# Mutating a nanobody against a bacterial UspA domain-containing protein

Target sequence: MTMKVLCPTDGTPHSMQAVVAAAELATKYGAALTICVVNVAHGGGRGPLIHHWSDAEAQKLLDDAVAVAGQNGQSDVHTAIVIDREAASGIVGYAETHQIDHIVMGTGDKRGLSRLVLGSVAADVAARAHCSVTIAR

Starting nanobody sequence: QVQLVESGGGLVQPGGSLRLSCVDSRSIVSTFATNWYRQAPGKERELVAALFRSGSTDYADSVKGRFTISRDNAKNTVYLQMRDLKPEDTAVYYCNLGIIDPFEGIPWGQGTQVTVSS

Structure prediction before any mutation:
């Protein structure tokens, strides 16, 4: 069975470091790589439901990450945009339904903290996923 | 790859009720956001209701208080309960999941027709 690796991205430098690490992992293990964006949905109470990114913005995030993966040996990657209220929920949901064996993600960027502090999305994914999670630096 | 099937539409009088169903072939409605849209003749498709994995919901202003989205995980089904139907609710209703493959687009089904007339 081919190992399946998931790498969520949000376009930040930390998430692009995770794409590089995921591409290297997938190459070394002969794994299938999927890159995803969780487009978080906001509002909908008294105003319209809005997504964090437009369709064009979400597509560009994926295109940039696919280019990075290609530069690191992964030219045939799968992609997905997941709509959810929360990034961690979307990542875990995707991993469950697609039998992902390993999640590779960034540390998250908390301004003013240059130490190894795990961001809330990465922490939630690590706590909730039932597969291995690697935090790339 | 996911097939979504809408059903439960029909012809009703103003003030009537219908319950639409959305069933998916891979039993994933409980994992992703599920949305109902509608498209009236000559109009663009519009979001009517959303149900998120968390259980939170959102509605278009035009249907708030009259429509309820819900799911039954045992049946892998999402419902749109429509009450106090009005002629302006006449449309084809579609469901989809909040997961998109950008290279394949959104896999719309055939939808289910709702017609409200006396």
């Amino acid at each position: 069975m081919t190992m399946k690796v998931l790498c969520p991205t949000d376009g930040t430098p930390h998430s692009m470091q995770a794409v590089v690490a995921a591409a290297e992992l997938a190459t070394k293990y002969g794994a299938a790589l999927t890159i995803c964006v969780v487009n978080v949905a906001h509002g909908g109470g008294r105003g319209p439901l809005i997504h964090h990114w437009s369709d064009a913005e979400a597509q560009k995030l994926l295109d940039d990450a696919v280019a990075v993966a290609g530069q690191n040996g992964q030219s045939d990657v799968h992609t997905a945009i997941v709509i959810d209220r929360e990034a961690a929920s979307g990542i875990v949901g995707y991993a469950e339904t697609h039998q992902i064996d390993h999640i590779v993600m960034g540390t998250g960027d908390k301004r003013g903290l240059s130490r190894l502090v795990l961001g809330s999305v990465a922490a939630d994914v690590a706590a909730r996923a039932h597969c291995s999670v690697t935090i790339a630096r | 790859q996911v097939q979504l099937v809408e059903s439960g539409g029909g012809l009703v009088q103003p003030g009537g009720s219908l319950r639409l169903s959305c069933v998916d072939s891979r039993s994933i409605v409980s994992t992703f956001a599920t949305n109902w849209y509608r498209q009236a003749p000559g109009k663009e498709r519009e979001l009517v209701a959303a149900l998120f994995r968390s259980g939170s919901t959102d509605y278009a202003d035009s249907v708030k208080g009259r429509f309820t989205i819900s799911r039954d995980n045992a049946k892998n089904t999402v419902y749109l309960q429509m009450r106090d139907l009005k002629p302006e609710d006449t449309a084809v209703y579609y469901c989809n999941l909040g997961i998109i493959d950008p290279f394949e687009g959104i896999p719309w089904g055939q939808g289910t027709q709702v017609t409200v007339s006396s």

The site on this UspA domain-containing protein included a strand running from T79 to D84 and a helix bearing S89, G93, Y94, E96, T97 and H98. Target residues A41, G44, L49 and R85 extended the surface. Residues are numbered sequentially along each chain, not by an antibody scheme. All structures and effects came from comparing computed predictions, and none was measured.

## I99L

The CDR3 mutation I99L left the nanobody a stronger predicted binder. The starting design could not be placed reliably on the target, whereas the variant docked with L99 against target Y94. Leucine and isoleucine differ only in branching, so shape may have mattered, although there were no earlier contacts to compare. The variant became the current lead.

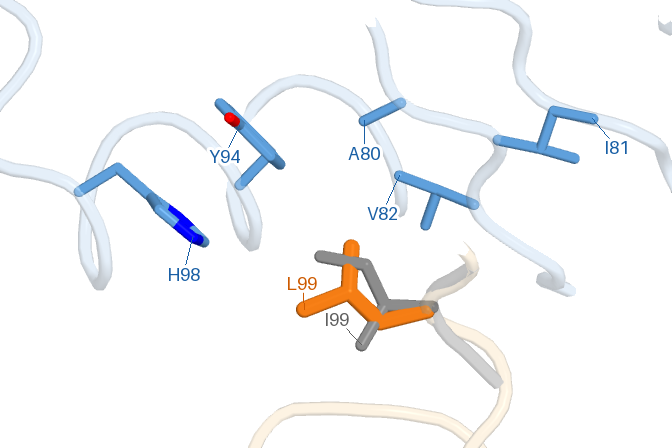
Binder mutation I99L near target V82, Y94 and H98, with the old side chain gray, the new one orange and target residues blue. Dashes in these pictures mark polar contacts in a single prediction; the text follows the consensus of the predictions, so the two can differ.

## I28L and T31N

Predicted binding after I28L and T31N, both in CDR1, was stronger. Binder I28 had made no consistent contact, but L28 rested against target T97. Binder T31 had packed against target G93 and T97, whereas the amide-bearing N31 hydrogen-bonded to T97. Binder R53 also lost its packing against target S89. Neither mutation could be credited alone, and both were carried forward.

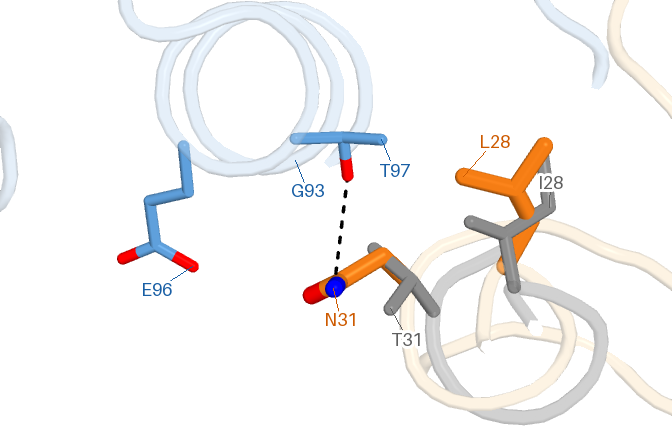
Binder mutations I28L and T31N with target G93, E96 and T97.

## S54N

Once S54N was in CDR2, computed affinity was essentially unchanged. The serine had no regular partner, and the asparagine only grazed target R85, suggesting a position at the rim of the interface. The current lead kept S54.

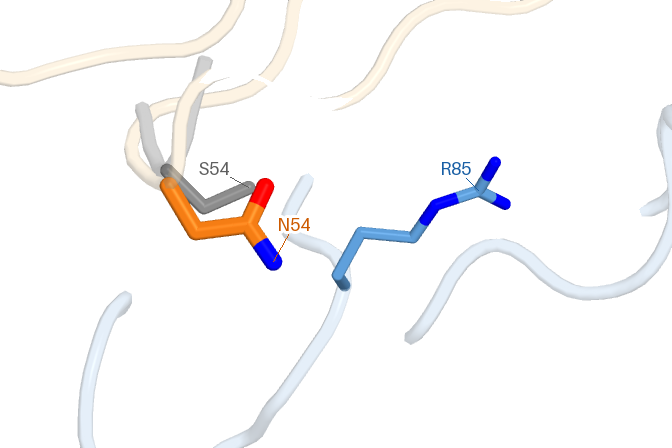
Binder mutation S54N beside target R85.

## N31G

In comparison to the current lead, the binder carrying N31G showed a large gain in predicted affinity. This CDR1 position gave up its hydrogen bond to target T97, and the glycine only brushed target G93, Y94 and T97. Binder F32 also lost contact with target G93.

These contacts did not explain the gain. Glycine lacks a side chain and permits unusual backbone angles, so it may have let the loop settle against the helix. The variant became the current lead.

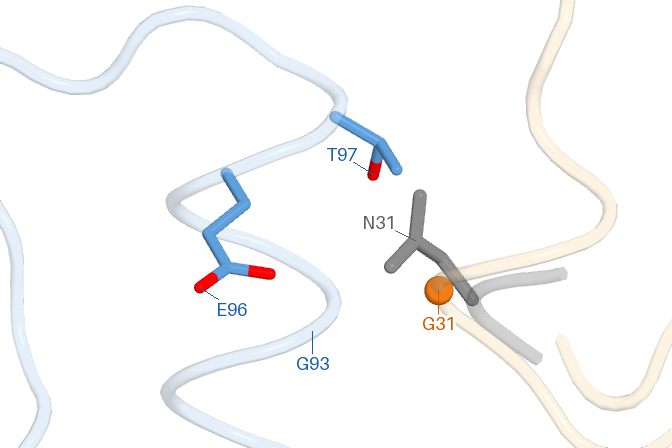
Binder mutation N31G with target G93, E96 and T97.

## L28S

The model suggested that L28S left affinity far lower than before. In the current lead, L28 of CDR1 lay against target T97 and H98, while serine scarcely reached T97. A short, polar side chain probably could not cover this part of the helix as leucine did. L28 was retained.

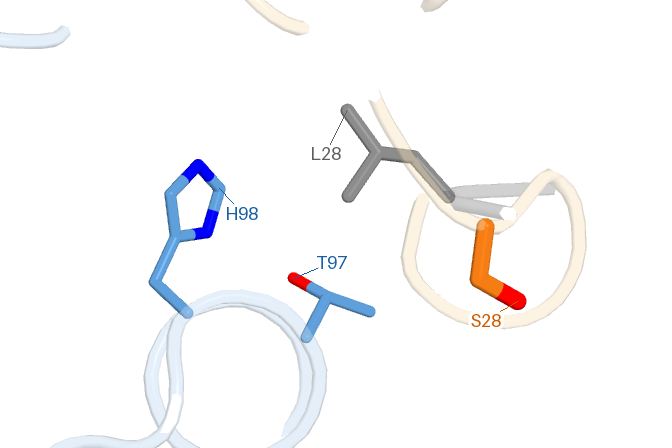
Binder mutation L28S with target T97 and H98.

## F32R

The CDR1 mutation F32R was a large setback for predicted binding. The phenylalanine had nestled against target V82, Y94 and H98, between strand and helix, but with arginine no reliable binding arrangement emerged. Burying a charge in this largely nonpolar, aromatic patch was probably costly. The current lead kept F32.

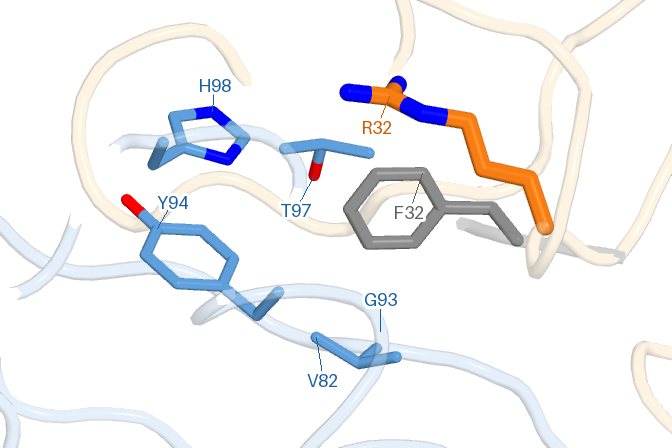
Binder mutation F32R, superimposed on the earlier design's pose, with target V82, Y94 and H98.

## R53T

R53T, in CDR2, made the nanobody a weaker predicted binder. The arginine had formed a salt bridge with target D84, hydrogen-bonded to the side chain and backbone of S89, and packed against G93, despite the like charge of target R128 nearby. Threonine packed against and hydrogen-bonded to D84 alone, and binder S56 lost its hydrogen bond to target R85. The shorter, neutral residue apparently could not reach the helix. R53 stayed.

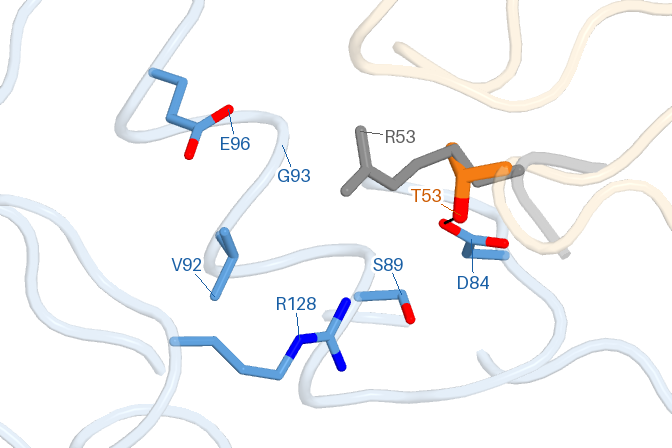
Binder mutation R53T with target D84, S89, G93 and R128.

## F32L

Modelled binding after F32L was much weaker. The CDR1 leucine contacted target G93 instead of V82, Y94 and H98. Binder R53 lost its hydrogen bonds to target S89, although binder P102 gained contact with target A80. Since leucine is also nonpolar, the result suggested that the size and flat shape of the ring mattered as well. The mutation was discarded.

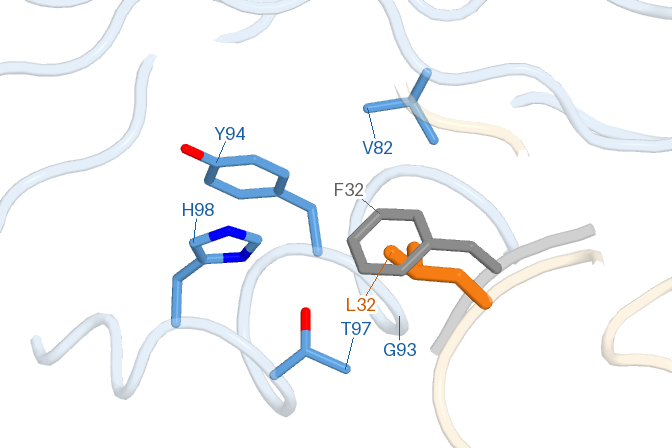
Binder mutation F32L with target V82, G93, Y94 and H98.

## D58Y

With D58Y in CDR2, predicted affinity was higher. The aspartate had packed against target G44 and L49 and formed a salt bridge with R85. Tyrosine kept the packing without the salt bridge, and binder P102 lost contact with target I81. No new partner accounted for the gain, but an aromatic ring may have suited the glycine and leucine surface better than a carboxylate did. The variant became the current lead.

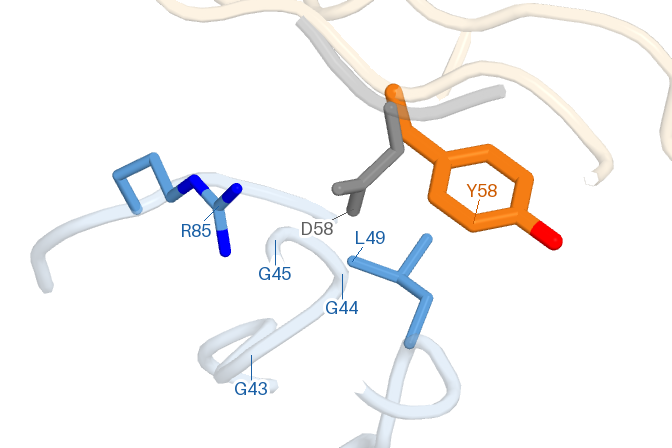
Binder mutation D58Y with target G44, L49 and R85.

## S56E and L99Q

Compared with the current lead, the binder carrying S56E in CDR2 and L99Q in CDR3 showed a large loss of predicted affinity. Binder S56 had hydrogen-bonded to target R85, whereas E56 packed against it and formed a salt bridge. Binder Q99 lay against target Y94, as leucine had. Packing was lost between binder L28 and target H98 and between binder I100 and target I81, while binder P102 regained I81.

A polar amide may have been a poor substitute for leucine beside Y94, but the two effects could not be separated. Neither mutation was kept.

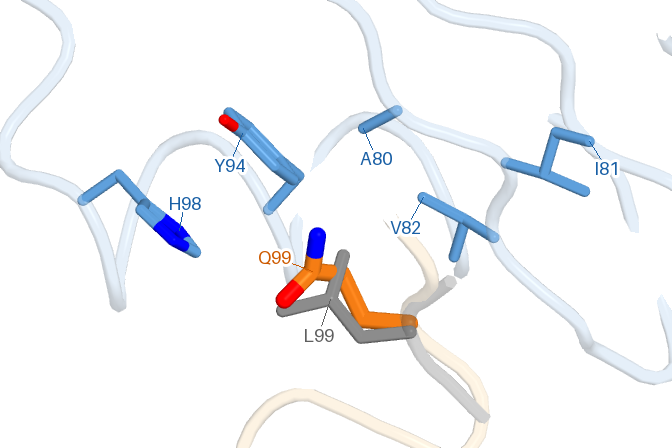
Binder mutation L99Q with target I81, V82, Y94 and H98.

## R53S

According to the model, R53S left affinity lower than before. In the current lead, this CDR2 arginine still hydrogen-bonded to target S89, but its salt bridge was now with E96. Serine instead hydrogen-bonded to target D84 through both backbone and side chain.

Binder L28, S56 and I100 lost their respective interactions with target H98, R85 and I81 (packing, in the last case), while binder F32 gained target G93 and T97 and binder P102 gained I81. As with threonine, a short hydroxyl side chain seemed unable to replace arginine's reach and charge. R53 was retained.

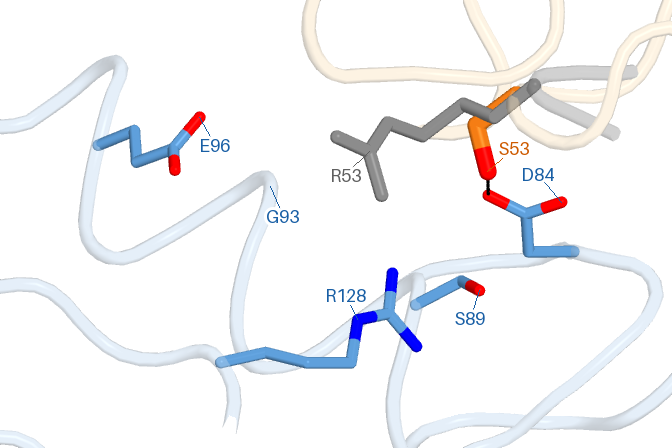
Binder mutation R53S with target D84, S89, E96 and R128.

## S54Y

S54Y amounted to a setback in predicted binding. The CDR2 serine had only skimmed target R85, whereas tyrosine packed against target S89 and R128 and hydrogen-bonded to R128. Binder F32 and Y58 gained target T97 and P48, respectively, but binder L28 and I100 no longer packed against target H98 and I81. Accommodating the bulky ring may have shifted the nanobody at the expense of more useful contacts. The current lead kept S54.

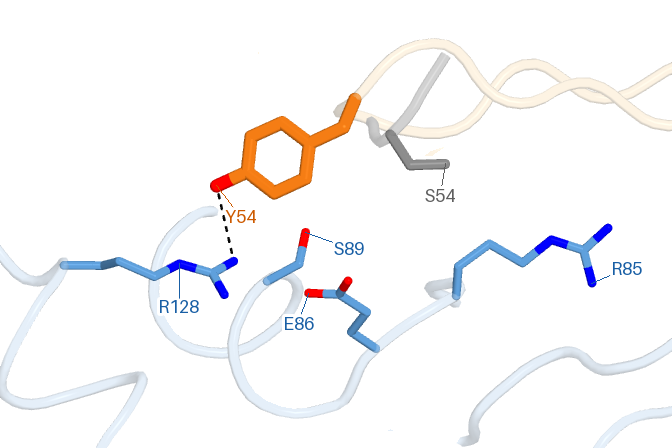
Binder mutation S54Y with target R85, S89 and R128.

## F52W

F52W left the nanobody a weaker binder in the prediction. The CDR2 phenylalanine had contacted target A41, L49, D84 and R85, and tryptophan kept these partners and added I83. Binder P102 gained target I81, but binder S56 lost its hydrogen bond to target R85. The larger ring may have disturbed the arrangement around R85. F52 stayed.

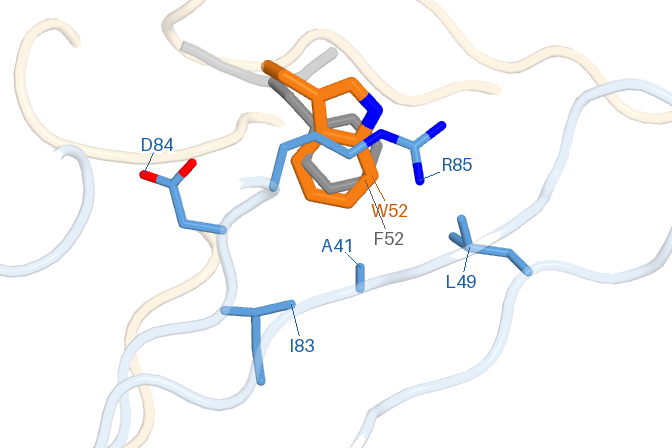
Binder mutation F52W with target A41, L49, I83, D84 and R85.

## G31R

Computed binding after G31R was far weaker. The CDR1 glycine had made glancing contact with target G93, Y94 and T97, and arginine only brushed E96 and T97, without a salt bridge. Binder F32 gained target T97, while binder L28 and I100 lost their packing against target H98 and I81. Together with N31G, this suggested that there was little room for a side chain beside the helix. G31 was retained.

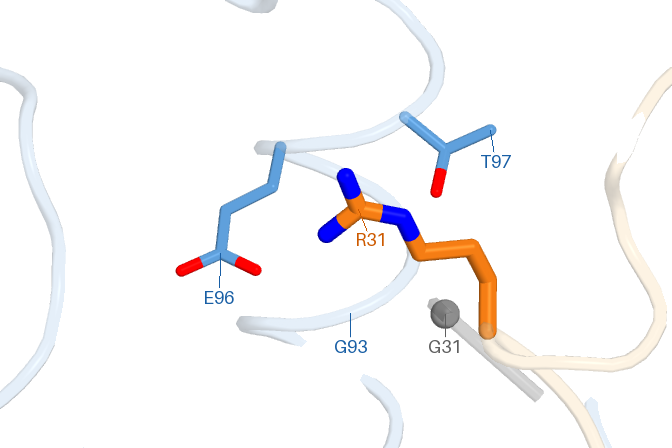
Binder mutation G31R with target G93, E96 and T97.

## S54E

Once S54E was in the sequence, expected affinity was about the same. Glutamate leaned against target R85, which the serine had hardly reached, but formed no salt bridge. This CDR2 position thus seemed to tolerate moderately sized polar residues without benefiting from them. The current lead was unchanged.

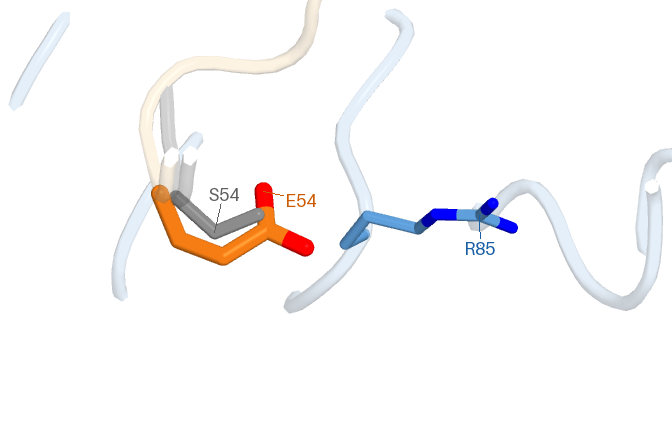
Binder mutation S54E beside target R85.

## F32V and S56E

Relative to the current lead, the binder carrying F32V and S56E showed a large loss of modelled affinity. In CDR1, valine held no consistent contact where phenylalanine had engaged target V82, Y94 and H98. In CDR2, E56 again replaced a hydrogen bond to target R85 with packing and a salt bridge. Loss of the ring was a plausible cause, given F32R and F32L, but S56E was never tested alone. Neither mutation was kept.

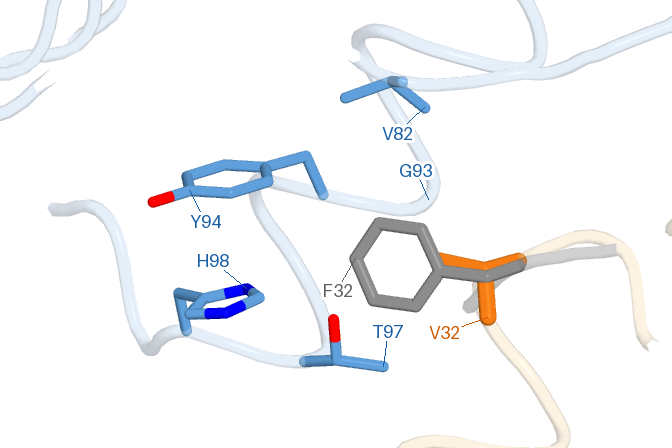
Binder mutation F32V with target V82, Y94 and H98.

## What the target wanted from a binder

The best design combined I28L, T31G (by way of asparagine), D58Y and I99L. It had a confidently modelled interface and far stronger predicted binding than the starting nanobody.

Final sequence: QVQLVESGGGLVQPGGSLRLSCVDSRSLVSGFATNWYRQAPGKERELVAALFRSGSTYYADSVKGRFTISRDNAKNTVYLQMRDLKPEDTAVYYCNLGLIDPFEGIPWGQGTQVTVSS

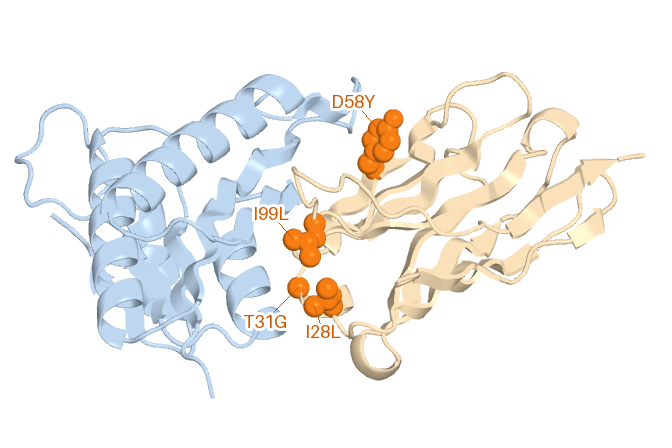
The whole final complex, with the target pale blue, the binder pale orange and side chains that differ from the start as orange spheres.

Along the target helix, the predictions favored nonpolar packing from the binder: phenylalanine at 32 against target V82, Y94 and H98, leucine at 28 against T97 and H98, and leucine at 99 against Y94. They also favored glycine at binder position 31. In CDR2, they preferred phenylalanine at 52 and tyrosine at 58 around target L49, and a long, positive arginine at 53 reaching target S89 and E96. Binder S56 supplied a hydrogen bond to target R85.

Binder G98 and I100 paired backbone to backbone with target I83 and I81, binder P102 and F103 covered target T79, and the binder's framework residue K64 hydrogen-bonded to the backbone of target G45. These positions were never mutated, so their preferences remained unknown.

The predictions disfavored removing the ring at binder position 32, short polar residues at 28 or 53, and added bulk at 31 or 52, as well as tyrosine at 54. Preserving the fit across the whole site appeared to matter more than adding contacts at any one position.